The target is a bacterial DUF3630 family protein.

Target sequence: MSGLKNILFSDKPGKPLEVDICAVPGWDGFDKLIQFLKNEYSVEIINCIDGPDARRWTLKAEGQEFELRHEDPYGNSLVAPTSASESIVRKIALDLEKRLAHLR

Starting nanobody, numbered sequentially along the chain rather than by an antibody scheme: QVQLQESGGGLVQAGGSLRLSCAASGSFSSFYSMGWYRQAPGKQRELVAAITSGGNTNYANSVKGRFTISRDNAANTVYLQMNSLKPEDTAVYYCNVQPFNFFSDDAEYWGQGTQVTVSS

Folding the sequences together gives this model.
Amino acid sequence: MSGLKNILFSDKPGKPLEVDICAVPGWDGFDKLIQFLKNEYSVEIINCIDGPDARRWTLKAEGQEFELRHEDPYGNSLVAPTSASESIVRKIALDLEKRLAHLR
Amino acid sequence: QVQLQESGGGLVQAGGSLRLSCAASGSFSSFYSMGWYRQAPGKQRELVAAITSGGNTNYANSVKGRFTISRDNAANTVYLQMNSLKPEDTAVYYCNVQPFNFFSDDAEYWGQGTQVTVSS
Repeated sequence: MSGLKNILFSDKPGKPLEVDICAVPGWDGFDKLIQFLKNEYSVEIINCIDGPDARRWTLKAEGQEFELRHEDPYGNSLVAPTSASESIVRKIALDLEKRLAHLR
Repeated sequence: QVQLQESGGGLVQAGGSLRLSCAASGSFSSFYSMGWYRQAPGKQRELVAAITSGGNTNYANSVKGRFTISRDNAANTVYLQMNSLKPEDTAVYYCNVQPFNFFSDDAEYWGQGTQVTVSS
């Protein structure tokens, strides 16, 4: 029996909303997440920064900018840098939860 | 395997309308994106319209305002309502399903195509 979470929210006062996509942790998983976001949310890619152990891409959907990040050894996360972008990030996170549960 | 069954093609006068349908069966999931492509003789296959599982749509510029894509997730069916048809819309129209899996690469699925002919 597995109790592993697919998605983990870090929603602390005074901090940007961060959503860890625990089920899709790797560098290649980041690429799959970008493909998903482009297909399902028509995200516009505003900026891409890839380093040797980290990725930080700024994306825009539904008029709001947010980030997809990869950081070894922590994995992949969505970040809402402002309160205005929290709703799109939460919407995407809940959608990912449903899809990940379906694929498992 | 996903099986796609297209219907609704045919011959129509310019200015007329047609409605294409594509029903998916087999290992289909309502989370898959669906769409329509077309190919006229001597041309490359081009996207006409696509719709995501969440209902977001994308259209080729040449069909915006005239064509409407929709889906019925309960029936696993995608539709293309084609209004104000022009001779330039004459092509074989193909249904397309794009499965997506975070953990593997999946192949696209294509219908056999249905002919749409718009006479002047």

None of these binders has been made or assayed, so every structure and binding effect described here is a prediction.

The first round mutates Phe100 to Val in the binder's CDR3, where the ring lies against the target's Lys32, Gln35 and Phe36. The modelled interface deteriorates sharply, and the starting design remains the incumbent. No reliable pose emerges, probably because valine is too short to cover this helical surface.

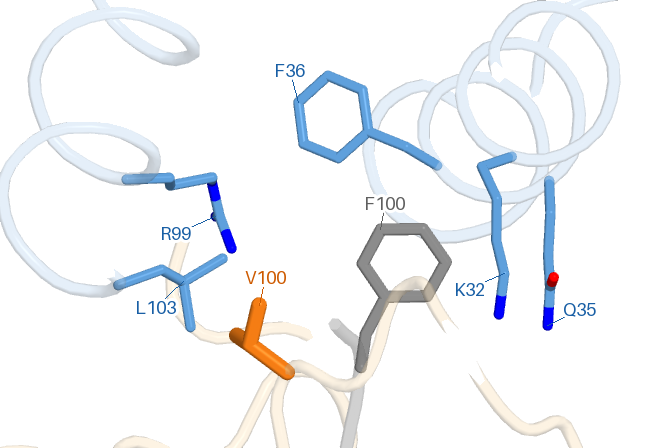
Phe100 to Val, overlaid on the earlier pose near target Lys32, Gln35 and Phe36, with the old side chain gray, the new one orange and target residues blue. Only one of the repeated predictions is pictured each time, with dashes for its possible hydrogen bonds; some don't hold up in repeat predictions, and the text doesn't count them.

Round two combines Ser53 to Ile in CDR2 with Phe102 to Trp in CDR3. The serine hydrogen-bonds to target Glu40 and Arg99, while the phenylalanine occupies a largely hydrophobic patch formed by Val24, Lys32, Leu33, Phe36, Leu96, Leu100 and Leu103. The pair underperforms badly in silico and is dropped. It has no dependable pose, and either the missing hydroxyl or the larger ring could be responsible.

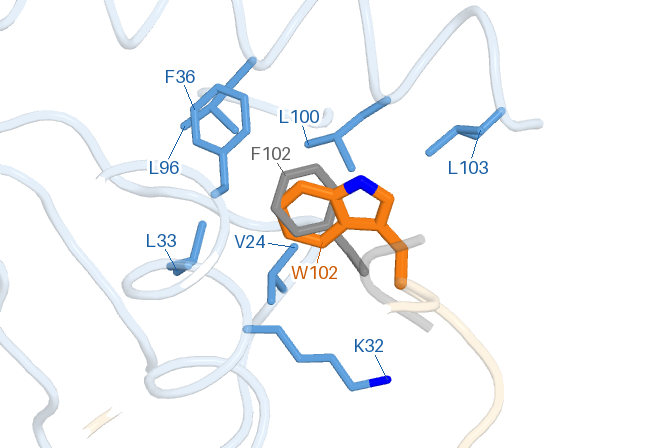
Phe102 to Trp among target Val24, Leu33, Phe36, Leu96 and Leu100.

Round three tries Phe31 to Trp in CDR1. The phenylalanine rests on target Arg99 and His102, and its backbone hydrogen-bonds to Arg99. The modelled interface improves, making this variant the incumbent. The binder shifts: Trp31 bonds through its backbone to target Asn39, Ser29 takes over the backbone bond to Arg99, and Ser30 meets Phe36 and Glu40. Binder Ser53 loses its bond to Arg99, Asn56 its bond to the Glu40 backbone, and Asp105 its salt bridge to Lys32. The benefit seems to come from reseating the loops more than from packing by the indole.

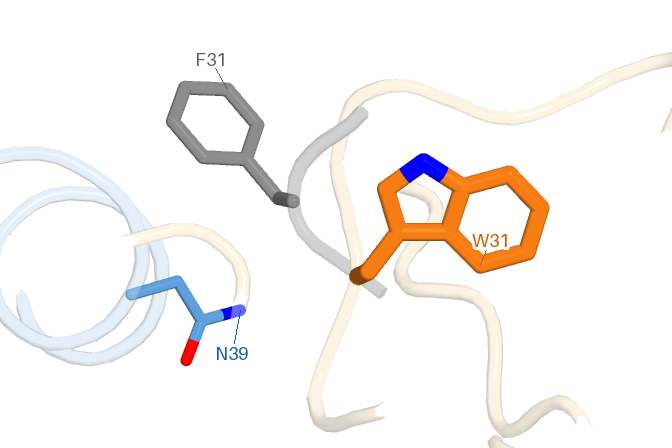
Phe31 to Trp near target Asn39, with the old binder overlaid on the new pose.

Next come Ser30 to Val in CDR1 and Asn101 to Ser in CDR3. Ser30 touches target Phe36 and hydrogen-bonds to Glu40, and the Asn101 backbone bonds to Lys32. This variant underperforms in silico, so the incumbent stays. Ser101 keeps the backbone bond, but the pose moves, Val30 lands on target His102, and binder Ser29 and Trp31 lose their backbone bonds. Removing the hydroxyl that meets Glu40 is a plausible cause, although the two mutations cannot be separated.

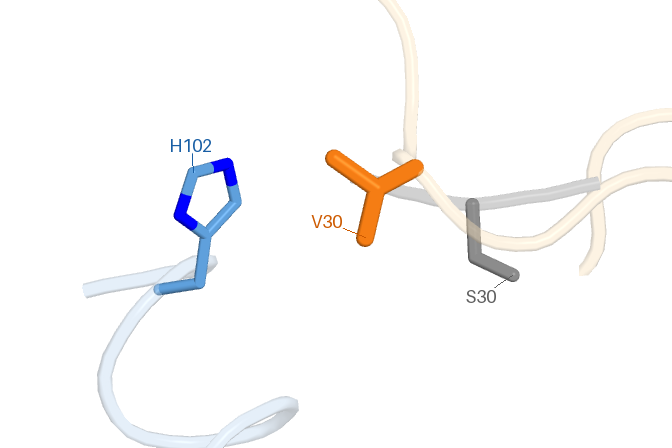
Ser30 to Val beside target His102, with the old binder overlaid on the new pose.

Round five makes Phe102 to Trp alone, where the binder's ring contacts target Val24, Lys32, Leu33, Phe36, Leu96 and Leu100. The result is a steep deterioration of the modelled interface, and the mutation is discarded. The variant finds no convincing pose, suggesting that the bulkier indole fits poorly with the loops as they now stand.

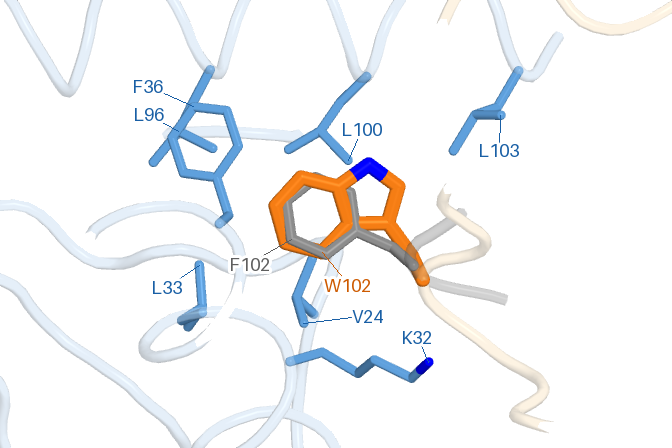
Phe102 to Trp beside target Val24, Lys32, Phe36 and Leu100.

Round six pairs Ser27 to Glu in CDR1 with Phe103 to Val in CDR3. The serine only grazes target Leu103, whereas the phenylalanine spreads over Ala23, Val24, Leu100, Leu103 and Arg104. In silico, the pair underperforms the incumbent by a wide margin and is set aside. Its placement is uncertain. Lost hydrophobic coverage could explain the result, as could a new charge near a leucine.

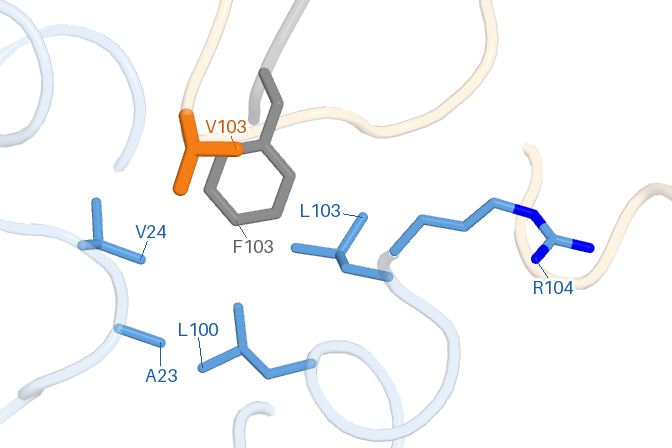
Phe103 to Val near target Ala23, Val24, Leu100 and Leu103.

In round seven the mutation is Ser29 to Gly, at a CDR1 residue whose backbone bonds to target Arg99. The modelled interface deteriorates, and the serine stays. Gly29 makes no lasting contact, and in the shifted pose binder Ser30 leaves Phe36 and Glu40. Binder Trp31 gains packing on Arg99 and Leu103, and Thr52 a bond to Glu40, without making up the loss. Glycine's flexibility may loosen the loop.

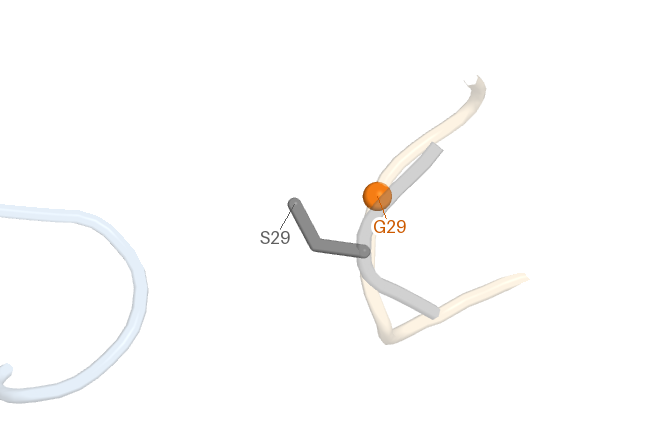
Ser29 to Gly, with the old binder overlaid on the new pose and no target residue close enough to draw.

Round eight joins Thr52 to Ser in CDR2 with Phe102 to Trp. The threonine has no stable target contact, and the phenylalanine sits in its hydrophobic patch. Together they outperform the incumbent in silico and are carried forward. Trp102 touches the same residues as before, while Ser52 packs against and hydrogen-bonds to target Glu40. As the pose shifts, binder Gly54 also bonds to Glu40, Ser53 regains Arg99 and Trp31 settles on Arg99, while Ser29 and Ser30 lose their bonds. Since Trp102 alone fares poorly on the same background, Ser52 appears to make the difference, perhaps because shedding a methyl group lets CDR2 close around the glutamate.

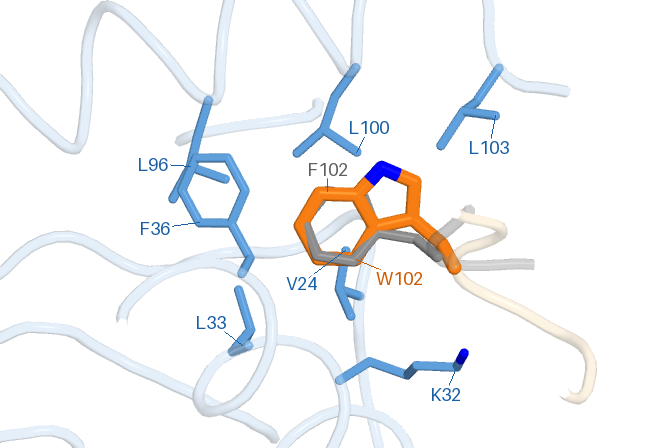
Phe102 to Trp against target Val24, Leu33, Phe36 and Leu96.

Ser53 to Asn and Asp106 to Leu follow. Ser53 bonds to target Glu40 and Arg99, while Asp106, in CDR3, forms a salt bridge with Lys32 and a hydrogen bond with Gln35. The modelled interface deteriorates severely, and neither mutation is kept. No trustworthy pose is found. Leucine cannot replace the aspartate's polar contacts, and asparagine may be too long for the serine's niche, so either could be at fault.

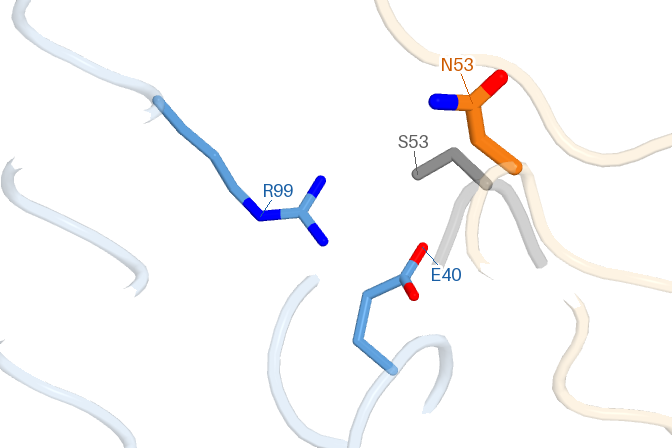
Ser53 to Asn near target Glu40 and Arg99.

Round ten makes Ser29 to Ala and returns Trp102 to Phe. Ser29 now has no steady partner, and Trp102 covers the patch around target Phe36. The modelled interface improves, and the variant becomes the incumbent. Ala29 likewise makes no steady contact, and Phe102 keeps the tryptophan's neighbours, but binder Trp31 now also reaches target Leu103. The smaller ring may allow closer seating, though this round alone cannot divide the credit.

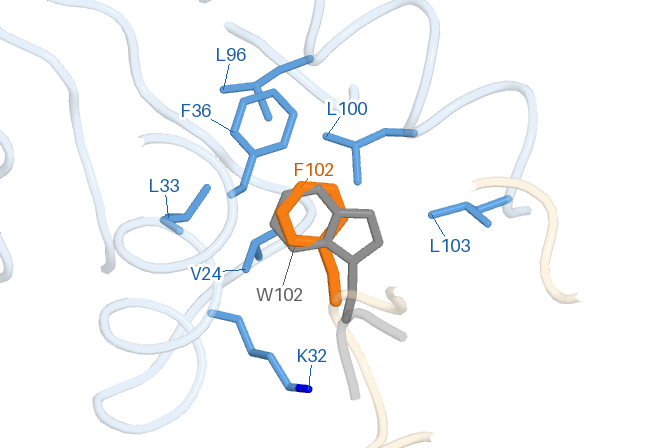
Trp102 to Phe among target Val24, Phe36, Leu96 and Leu100.

Round eleven tests Asn56 to Arg in CDR2. The asparagine lies against target Glu40 and hydrogen-bonds to Ser42 and the Asn39 backbone. Arginine underperforms heavily in silico and is not retained. It packs on Glu40 and Tyr41 and bonds to the Glu40 backbone, but forms no salt bridge and gives up the asparagine's hydrogen bonds. A short amide apparently suits this helix end better than a long cation.

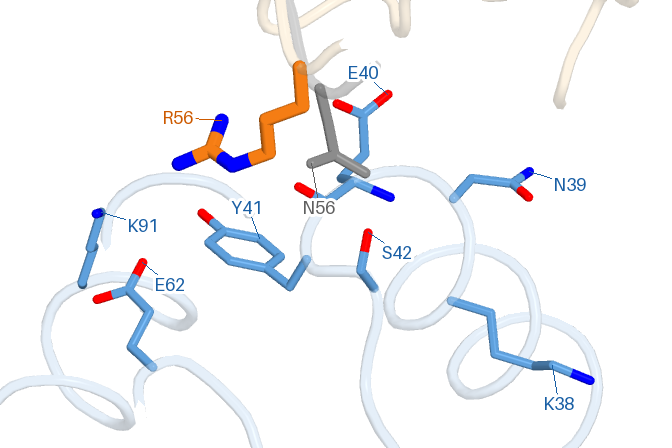
Asn56 to Arg near target Asn39, Glu40, Tyr41 and Ser42.

Round twelve turns to Phe100 to Tyr, where the binder's ring rests on target Lys32, Gln35 and Phe36. The modelled interface deteriorates greatly, leaving the incumbent in place. Tyr100 reaches Asn39 and hydrogen-bonds to Glu40 but leaves Lys32. Binder Phe103 picks up target Leu100, while Asn101 loses its backbone bond to Lys32. Accommodating the hydroxyl probably displaces the ring, at a cost the new bond does not repay.

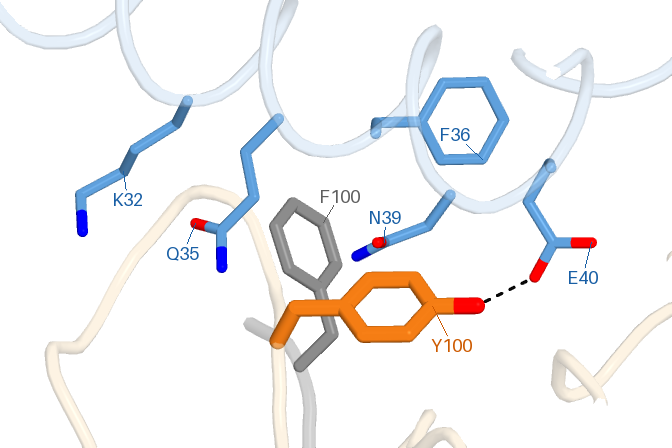
Phe100 to Tyr near target Lys32, Gln35, Phe36, Asn39 and Glu40.

Round thirteen applies Phe102 to Trp alone, at the hydrophobic patch, with binder Ala29 and Ser52 now present. The variant underperforms in silico, so phenylalanine stays. The indole touches the same target residues, but binder Trp31 loses Leu103, reversing the gain of round ten. This supports a preference for the smaller ring and leaves the contribution of Ala29 unsettled.

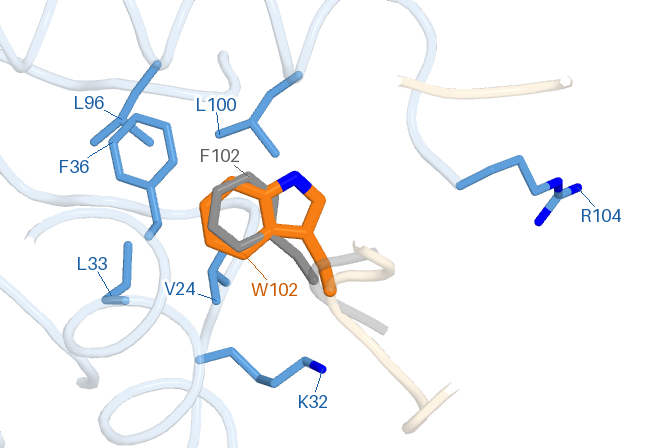
Phe102 to Trp near target Val24, Leu33, Phe36 and Leu100.

In round fourteen, Trp31 to Asp accompanies Ser53 to Lys. The tryptophan lies on target Arg99 and Leu103, and the serine bonds to Glu40 and Arg99. A drastic deterioration of the modelled interface rules the pair out. No credible pose forms, even though each new charge has an opposite one nearby on the target. Charge pairing seems a poor substitute for aromatic packing and short hydrogen bonds, though neither mutation is tested alone.

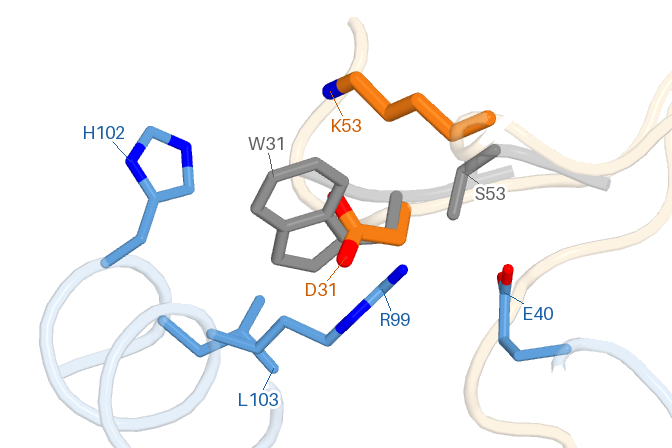
Trp31 to Asp and Ser53 to Lys, overlaid on the earlier pose near target Glu40, Arg99 and Leu103.

Round fifteen mutates Phe103 to Gln, at a CDR3 position that now packs only on target Val24. Glutamine underperforms substantially in silico and is dropped. It merely brushes Ala23. The penalty is larger than the lost contact readily explains, so the ring may also help shape the loop.

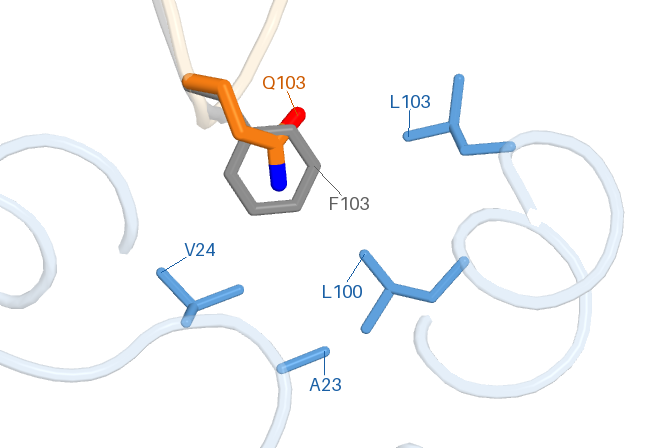
Phe103 to Gln near target Ala23, Val24, Leu100 and Leu103.

Round sixteen combines Ser33 to Thr in CDR1 with Phe100 to Tyr. The serine has no persistent target contact, and the phenylalanine covers Lys32, Gln35 and Phe36. The modelled interface deteriorates sharply, and the incumbent stands. Thr33 skims target Asn39, while Tyr100 retains only Phe36. Given round twelve, the tyrosine is probably enough to account for the loss.

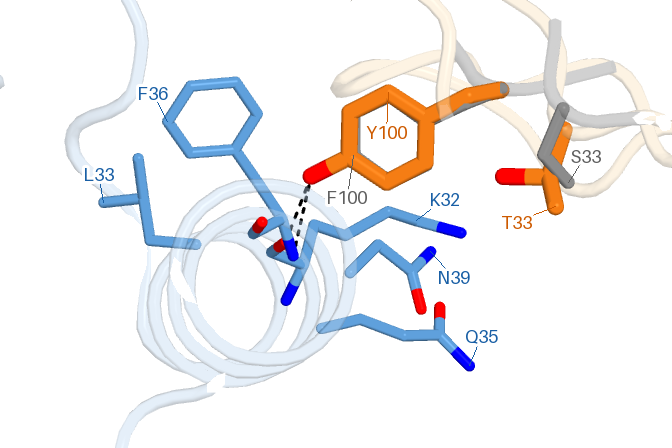
Phe100 to Tyr and Ser33 to Thr near target Lys32, Gln35, Phe36 and Asn39.

The best design overall comes from round ten and carries Ser29 to Ala, Phe31 to Trp and Thr52 to Ser. It far outperforms the starting nanobody in silico, although its predicted interface is only moderately certain.

Final sequence: QVQLQESGGGLVQAGGSLRLSCAASGSFASWYSMGWYRQAPGKQRELVAAISSGGNTNYANSVKGRFTISRDNAANTVYLQMNSLKPEDTAVYYCNVQPFNFFSDDAEYWGQGTQVTVSS

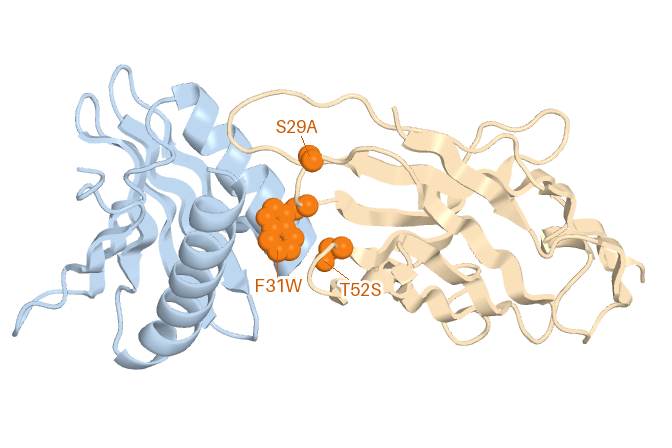
The final complex, with the target pale blue, the binder pale orange and the side chains that differ from the start shown as orange spheres.

Against this target, the predictions favor a CDR3 rich in phenylalanine: Phe102 in the hydrophobic patch around target Phe36, Leu96 and Leu100, Phe100 across Lys32, Gln35 and Phe36, and Phe103 on Val24. Target Lys32 is also held by the backbones of binder Asn101 and Ser104 and by a salt bridge from Asp105. In CDR1, tryptophan is favored at position 31, where it comes to cover target Arg99 and Leu103. CDR2 does best with small residues, placing Ser52, Ser53 and the Gly54 backbone around target Glu40, and Asn56 against Asn39 and Ser42.

The predictions argue against valine or tyrosine at binder position 100, glutamine at 103, arginine at 56 and glycine at 29. Tryptophan at 102 is tolerated only alongside Ser52, and even then trails phenylalanine. Larger residues at 53 are also suspect, although each is tried only together with another mutation.